# A minibinder against a protein adenylyltransferase

The binder covers a largely helical surface of a protein adenylyltransferase, where leucine and valine side chains lie beside charged residues, a strand and neighbouring loops.

Target sequence: MQLKKIKEILKKHENELREKFGIREIMIFGSTVRGEATEKSDVDILAEFEKDISLLDLVKAELYISRLLGIKVDLIPKEDLREELKDRILREAVPI

Starting 90-residue minibinder: MAEVARIVAGFSKGQKRKLKKLLFKESAPVDGAYSKLKNSLKDTIVFLEENVGSKEDQQIILDAVLPGFEAEANELRAQANNIKAVIRLA

All structures and outcomes here are computed predictions, and none is a measurement. Mutations are always in the binder, and each variant is built on and compared with the working design, the best one so far.

## The edges of the site and the binder's helices

The first variant is Arg6→His + Gln59→Leu, in helices 1 and 3. The starting design has no reliable placement on the target, so its residues have no assignable contacts. The predicted grip stays about as it was. His6 rests on target Glu84 and hydrogen-bonds to it and to target Arg88, while Leu59 grazes target Lys60, all without evident benefit.

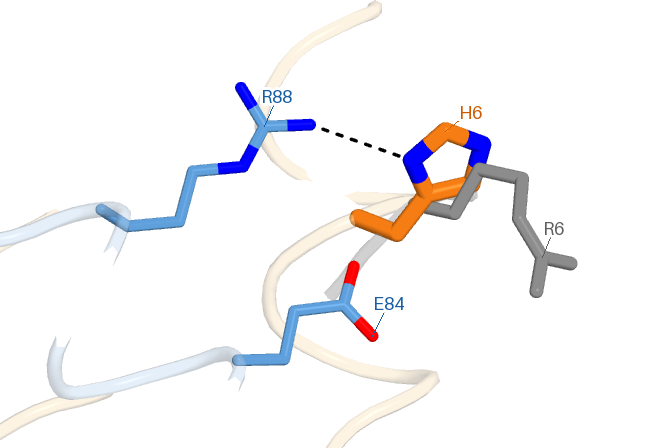
Arg6→His beside target Glu84 and Arg88, with the old side chain gray, the new one orange and target residues blue. Here and below, any dashes link polar atoms that lie close in one sampled model; only those that persist from model to model count as bonds in the text.

With Glu49→Thr, in helix 2, binding is expected to stay level. The small neutral side chain leaves the binder's position unresolved.

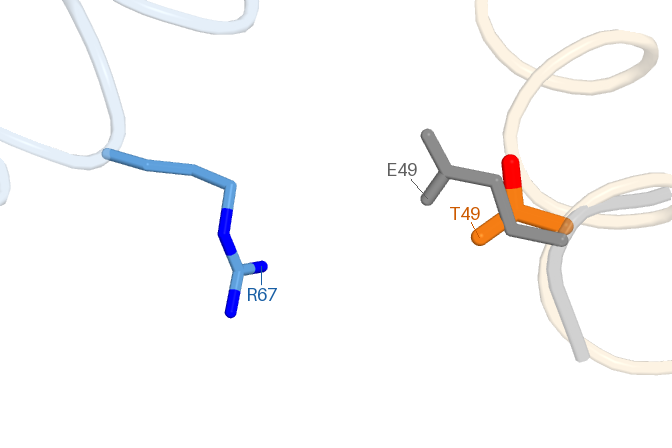
Glu49→Thr near target Arg67.

With Glu70→Ile in helix 3, the modelled target is engaged about as well as before. Trading this charge for a nonpolar group settles no binding mode.

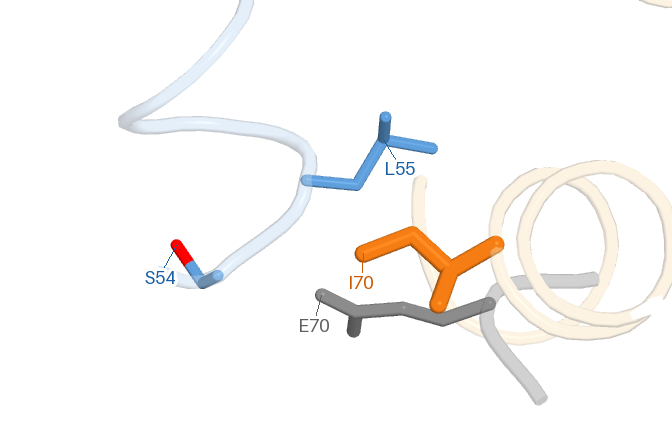
Glu70→Ile near target Ser54 and Leu55.

Modelling suggests that upon Lys38→Asn, in helix 2, affinity is about unchanged. Asn38 hydrogen-bonds to target Glu62, apparently too little to anchor the binder.

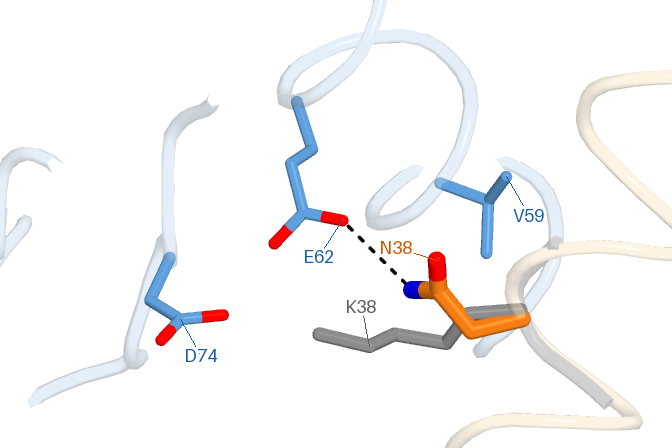
Lys38→Asn with target Val59, Glu62 and Asp74.

Glu49→Asp shortens a helix 2 side chain and keeps its charge. The variant is predicted to be on par with the working design, and its placement remains uncertain.

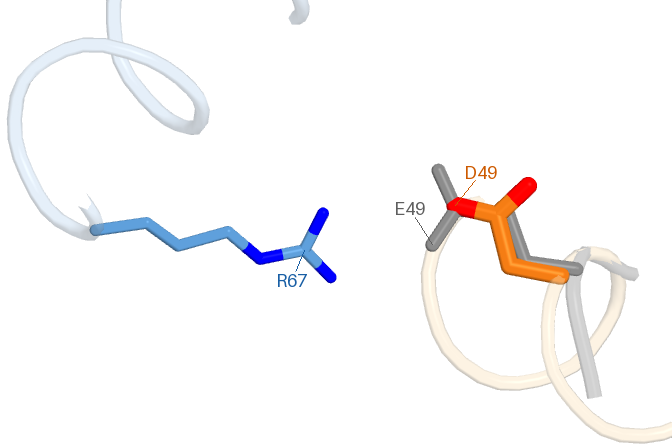
Glu49→Asp near target Arg67.

The Val46→Gln mutation, also in helix 2, has little effect on computed affinity. The glutamine only brushes target Leu63 and Arg67, and the starting sequence remains the working design.

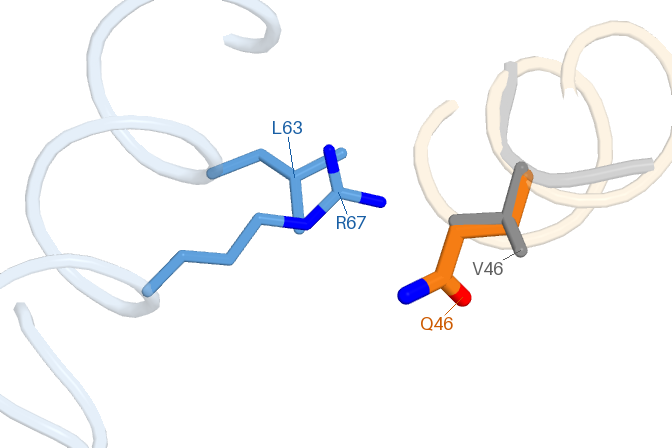
Val46→Gln beside target Leu63 and Arg67.

Ala85→Glu puts an acid in helix 3. The predicted grip tightens greatly, and this variant becomes the working design. Glu85 makes no lasting contact with the target, so direct contacts do not explain the gain.

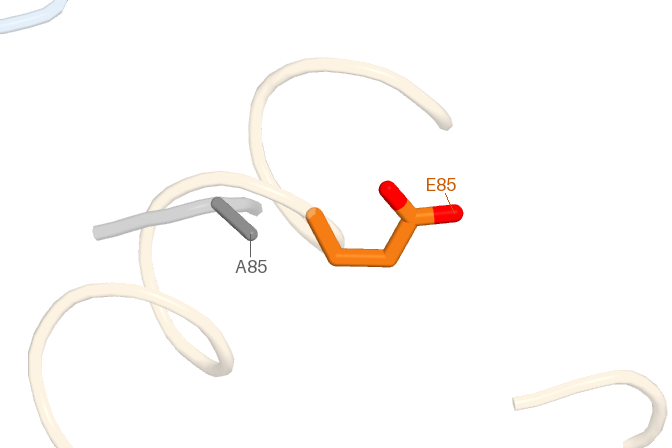
Ala85→Glu, with the old binder laid onto the new pose and no target residue close enough to draw.

## The nonpolar patch and its polar border

Ile45→Glu replaces a helix 2 residue that lies against target Leu63. Binding is expected to fall steeply. Glu45 only skims target Leu56, Val59, Lys60 and Leu63, probably because a carboxylate is costly to strip of water beside a mostly nonpolar surface.

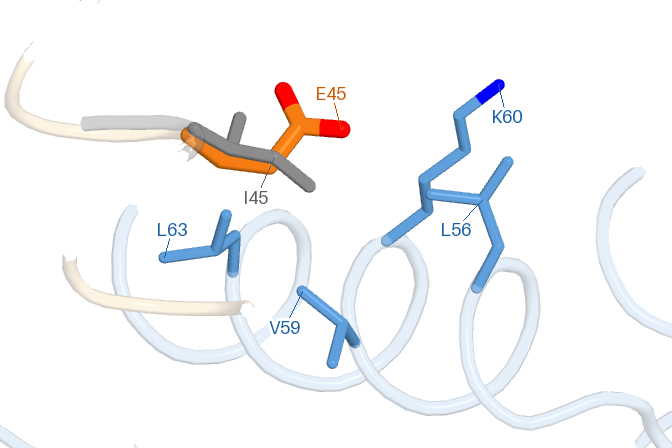
Ile45→Glu with target Leu56, Val59, Lys60 and Leu63.

Phe69→His + Lys84→His alters helix 3, where Phe69 covers target Leu55. Lys84 leans on target Glu83 and hydrogen-bonds to the backbone of target Glu79, Asp80 and Leu81. With both mutations in place, the target is predicted to be engaged less well. His69 scarcely reaches target Leu55, and His84 meets target Arg82 without those hydrogen bonds. Binder Lys38 also shifts, losing its bond to target Leu75. Either mutation could be responsible.

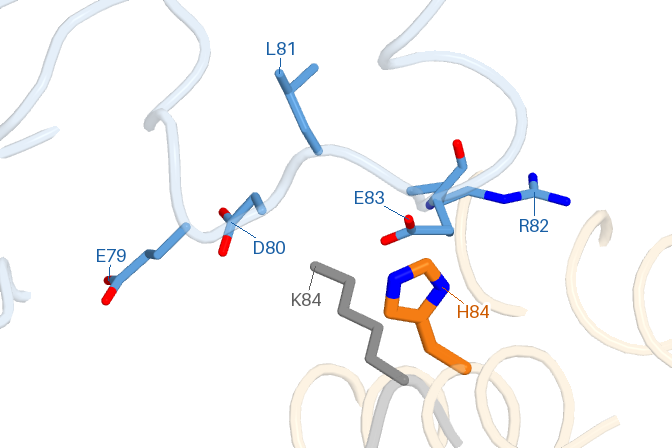
Lys84→His beside target Glu79 through Glu83.

Leu41→Phe enlarges a helix 2 residue seated among target Leu55, Leu56 and Val59. Modelling suggests that the binder loses affinity. The ring keeps the same partners, but binder Tyr34 parts from target Leu55, which suggests that the added bulk disturbs neighbouring packing.

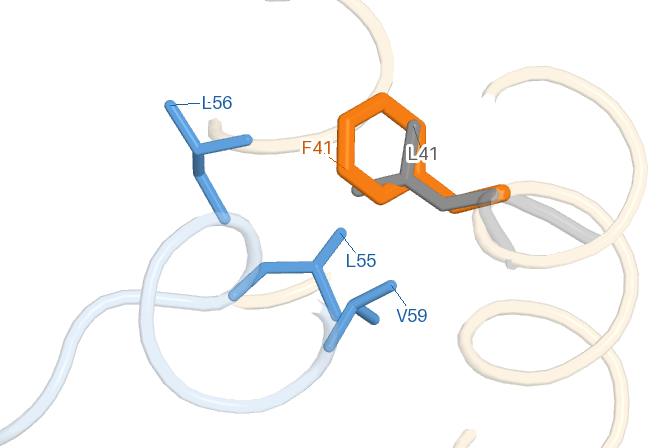
Leu41→Phe among target Leu55, Leu56 and Val59.

Leu66→Ile reshapes a helix 3 contact with target Leu56. Predicted binding is on par with the working design, which keeps its leucine. Ile66 holds the same contact, and binder Glu70 now meets target Ser54. Either aliphatic shape seems to serve.

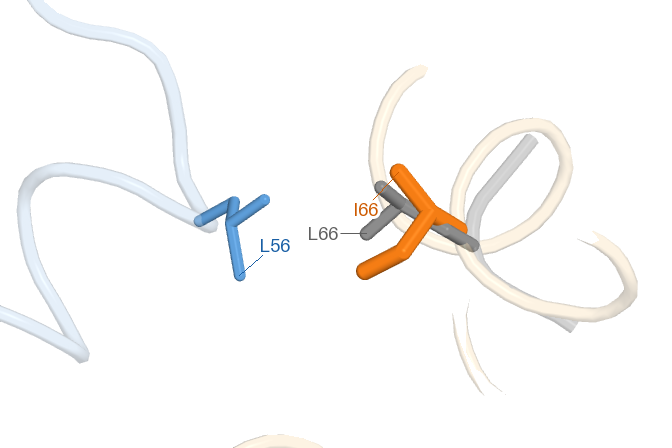
Leu66→Ile against target Leu56.

Lys38→Asn returns, now in a design where the lysine lies along target Leu55 and Leu58, forms salt bridges with target Glu62 and Asp74, and hydrogen-bonds to the backbone of target Leu75. The mutation severely compromises predicted affinity, and the binder can no longer be placed reliably. Asparagine presumably lacks the reach and charge for this acidic site. Its earlier neutrality may reflect a design with no settled interface to lose.

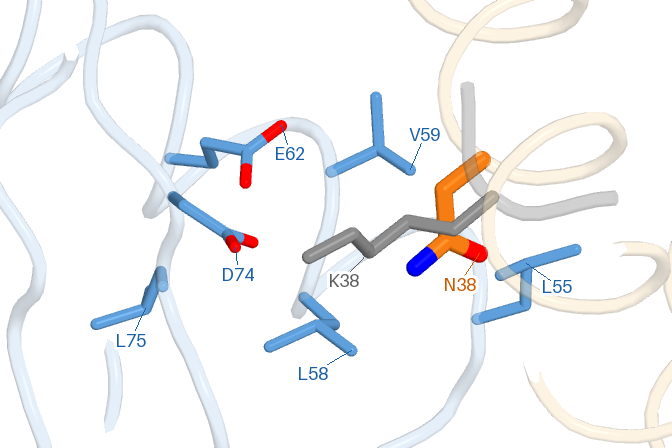
Lys38→Asn with target Leu55, Leu58, Glu62, Asp74 and Leu75.

Tyr34→Phe removes the hydroxyl from a helix 2 ring that touches target Leu55. The modelled grip tightens, and the mutation is carried forward. Phe34 reaches both target Leu55 and Leu58, and binder Lys38 gains packing against target Glu62. A fully nonpolar ring probably settles more easily among the leucines.

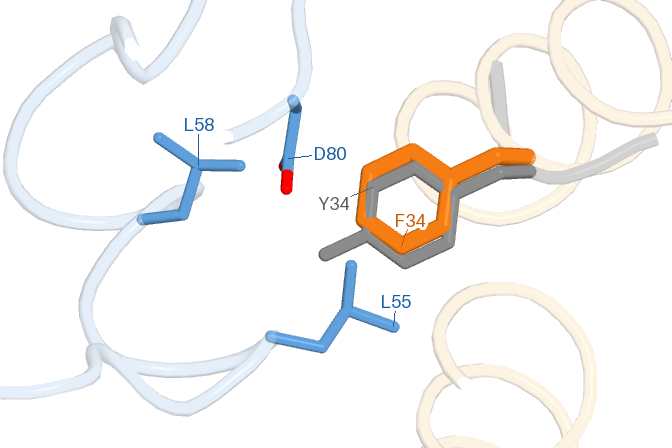
Tyr34→Phe with target Leu55, Leu58 and Asp80.

In Leu66→Tyr + Arg77→Val, both in helix 3, the original leucine touches target Leu56, while the arginine pairs with target Asp80 and hydrogen-bonds to the backbone of target Ile53. Binding is expected to decrease. Tyr66 contacts target Leu55 and Leu56 and bonds to the latter's backbone, but Val77 has no stable partner, and binder Phe69 and Glu70 lose their hold on target Leu55. The cause could be the missing arginine, crowding by the tyrosine, or both.

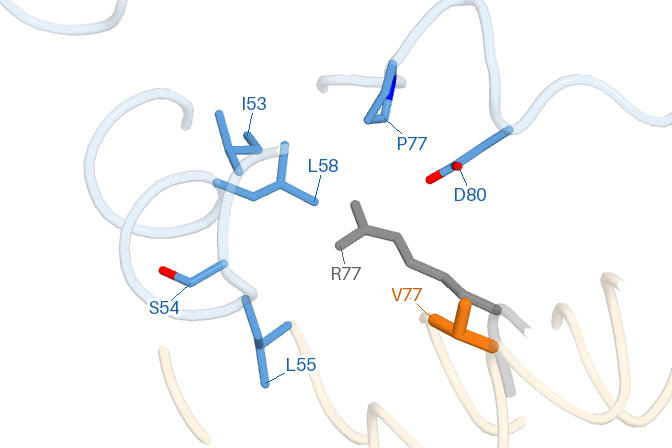
Arg77→Val with target Ile53, Leu55 and Asp80.

## The surface around target Arg82 to Glu84

Pro29→Lys + Asp31→Ser changes helix 2, where Pro29 has no regular target partner and Asp31 rests on target Arg82. The target is predicted to be engaged far better, and both mutations join the working design. Lys29 makes no lasting contact, and Ser31 stays on target Arg82. Binder Arg88 gains a salt bridge with target Glu83, though it nears the like-charged target Lys86, and binder Phe24 leaves that glutamate. Removing proline may regularize the helix, but this variant cannot separate the two mutations.

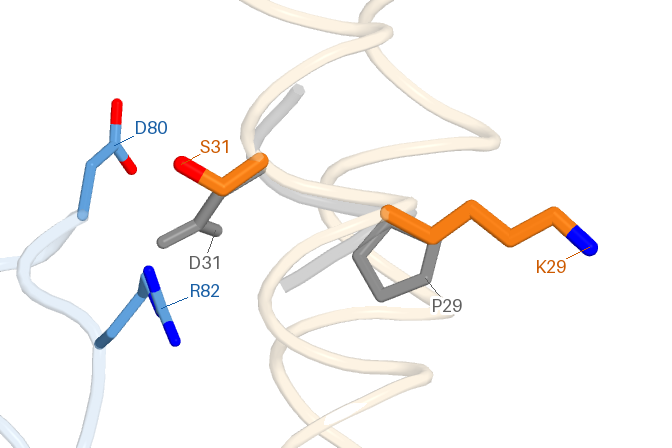
Pro29→Lys + Asp31→Ser near target Asp80 and Arg82.

Phe24→Lys + Leu62→His replaces a helix 2 ring lying on target Glu84 and a helix 3 leucine that just reaches target Leu56. Modelling suggests a loss of affinity. Lys24 touches target Glu84 without a salt bridge, His62 sits against target Leu56, and binder Ile87 loses target Glu83. Either nonpolar original may help hold the binder's helices in position.

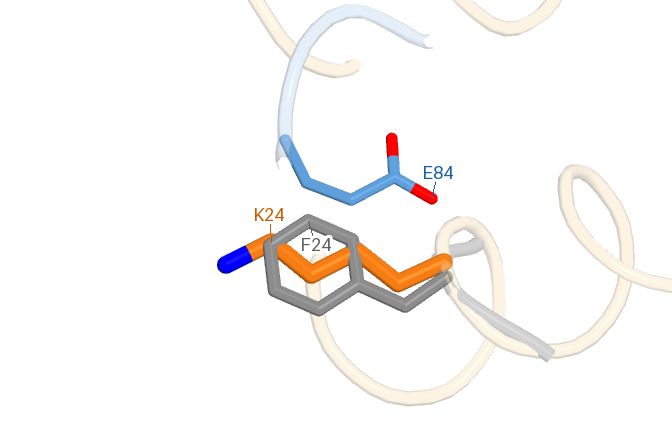
Phe24→Lys beside target Glu84.

Lys29→Pro + Glu85→Ala restores two starting residues at positions with no persistent target contact. The variant is predicted to bind far more loosely than the working design. Neither restored residue gains a partner, so the effect is probably indirect, perhaps through helix shape or stability.

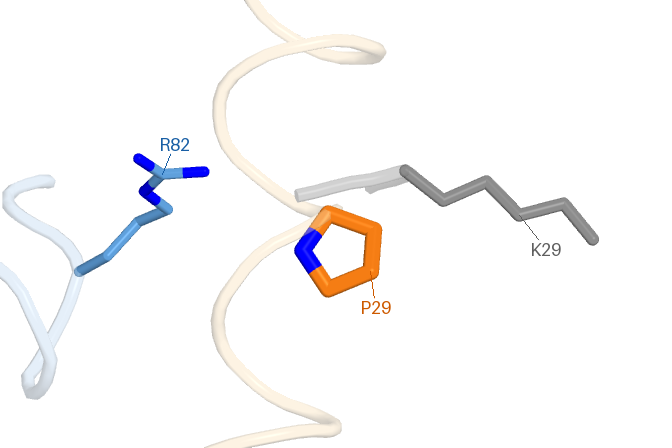
Lys29→Pro with target Arg82.

Glu85→Ala alone removes the same non-contacting acid and spares predicted affinity, so the working design stays as it is. Ala85 likewise has no firm target contact. This variant differs from the previous one only at position 29, which implicates proline in that loss, at least alongside Ala85. Glu85 appears to matter in the earlier, proline-containing design and to be dispensable in this one.

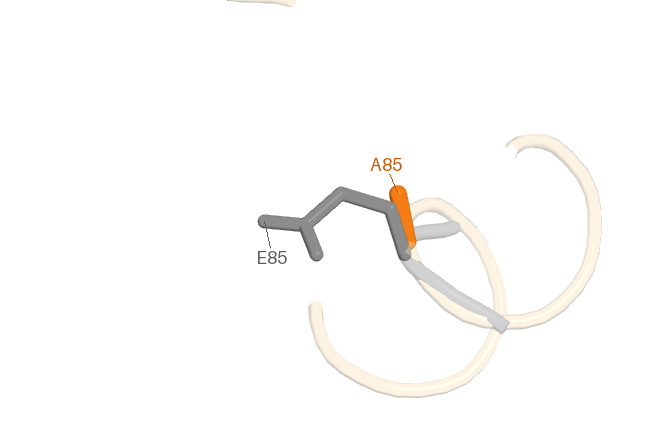
Glu85→Ala, with no target residue close enough to draw.

## The whole interface

The best design carries Pro29→Lys + Asp31→Ser + Tyr34→Phe + Ala85→Glu. It is predicted to bind far better than the start, with a confidently modelled interface.

Final sequence: MAEVARIVAGFSKGQKRKLKKLLFKESAKVSGAFSKLKNSLKDTIVFLEENVGSKEDQQIILDAVLPGFEAEANELRAQANNIKEVIRLA

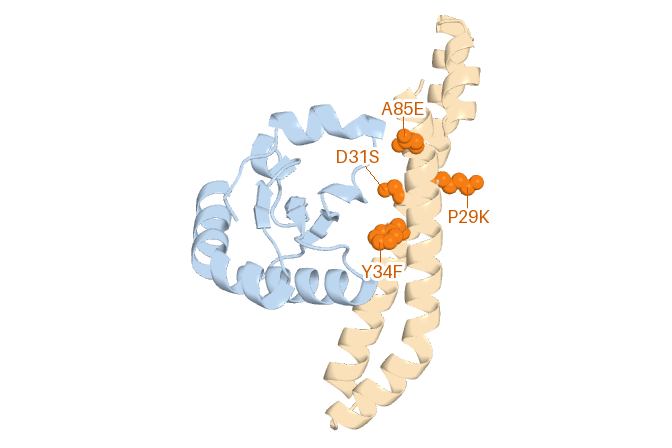
The final complex, with the target pale blue, the binder pale orange and side chains that differ from the start as orange spheres.

The predictions favor a nonpolar cover for target Leu55, Leu56, Leu58 and Val59, supplied by binder Phe34, Leu37, Leu41, Leu66, Phe69 and Ala73. Phenylalanine is preferred to tyrosine at 34 and leucine to phenylalanine at 41, while 66 accepts leucine or isoleucine.

Long charged side chains surround this patch in the model. The best supported is binder Lys38, which bridges target Glu62 and Asp74. Binder Arg77 and Lys84 bond to the target's backbone, though each is tested only in a double variant. Binder Glu70 also bonds to that backbone, and binder Lys42, Glu49 and Arg88 pair with target Glu62, Arg67 and Glu83, respectively.

The predictions disfavor an acid at binder position 45, a short neutral residue at 38, added bulk at 41, and proline at 29 together with alanine at 85. They also disfavor the paired changes tried at 69 and 84, at 66 and 77, and at 24 and 62.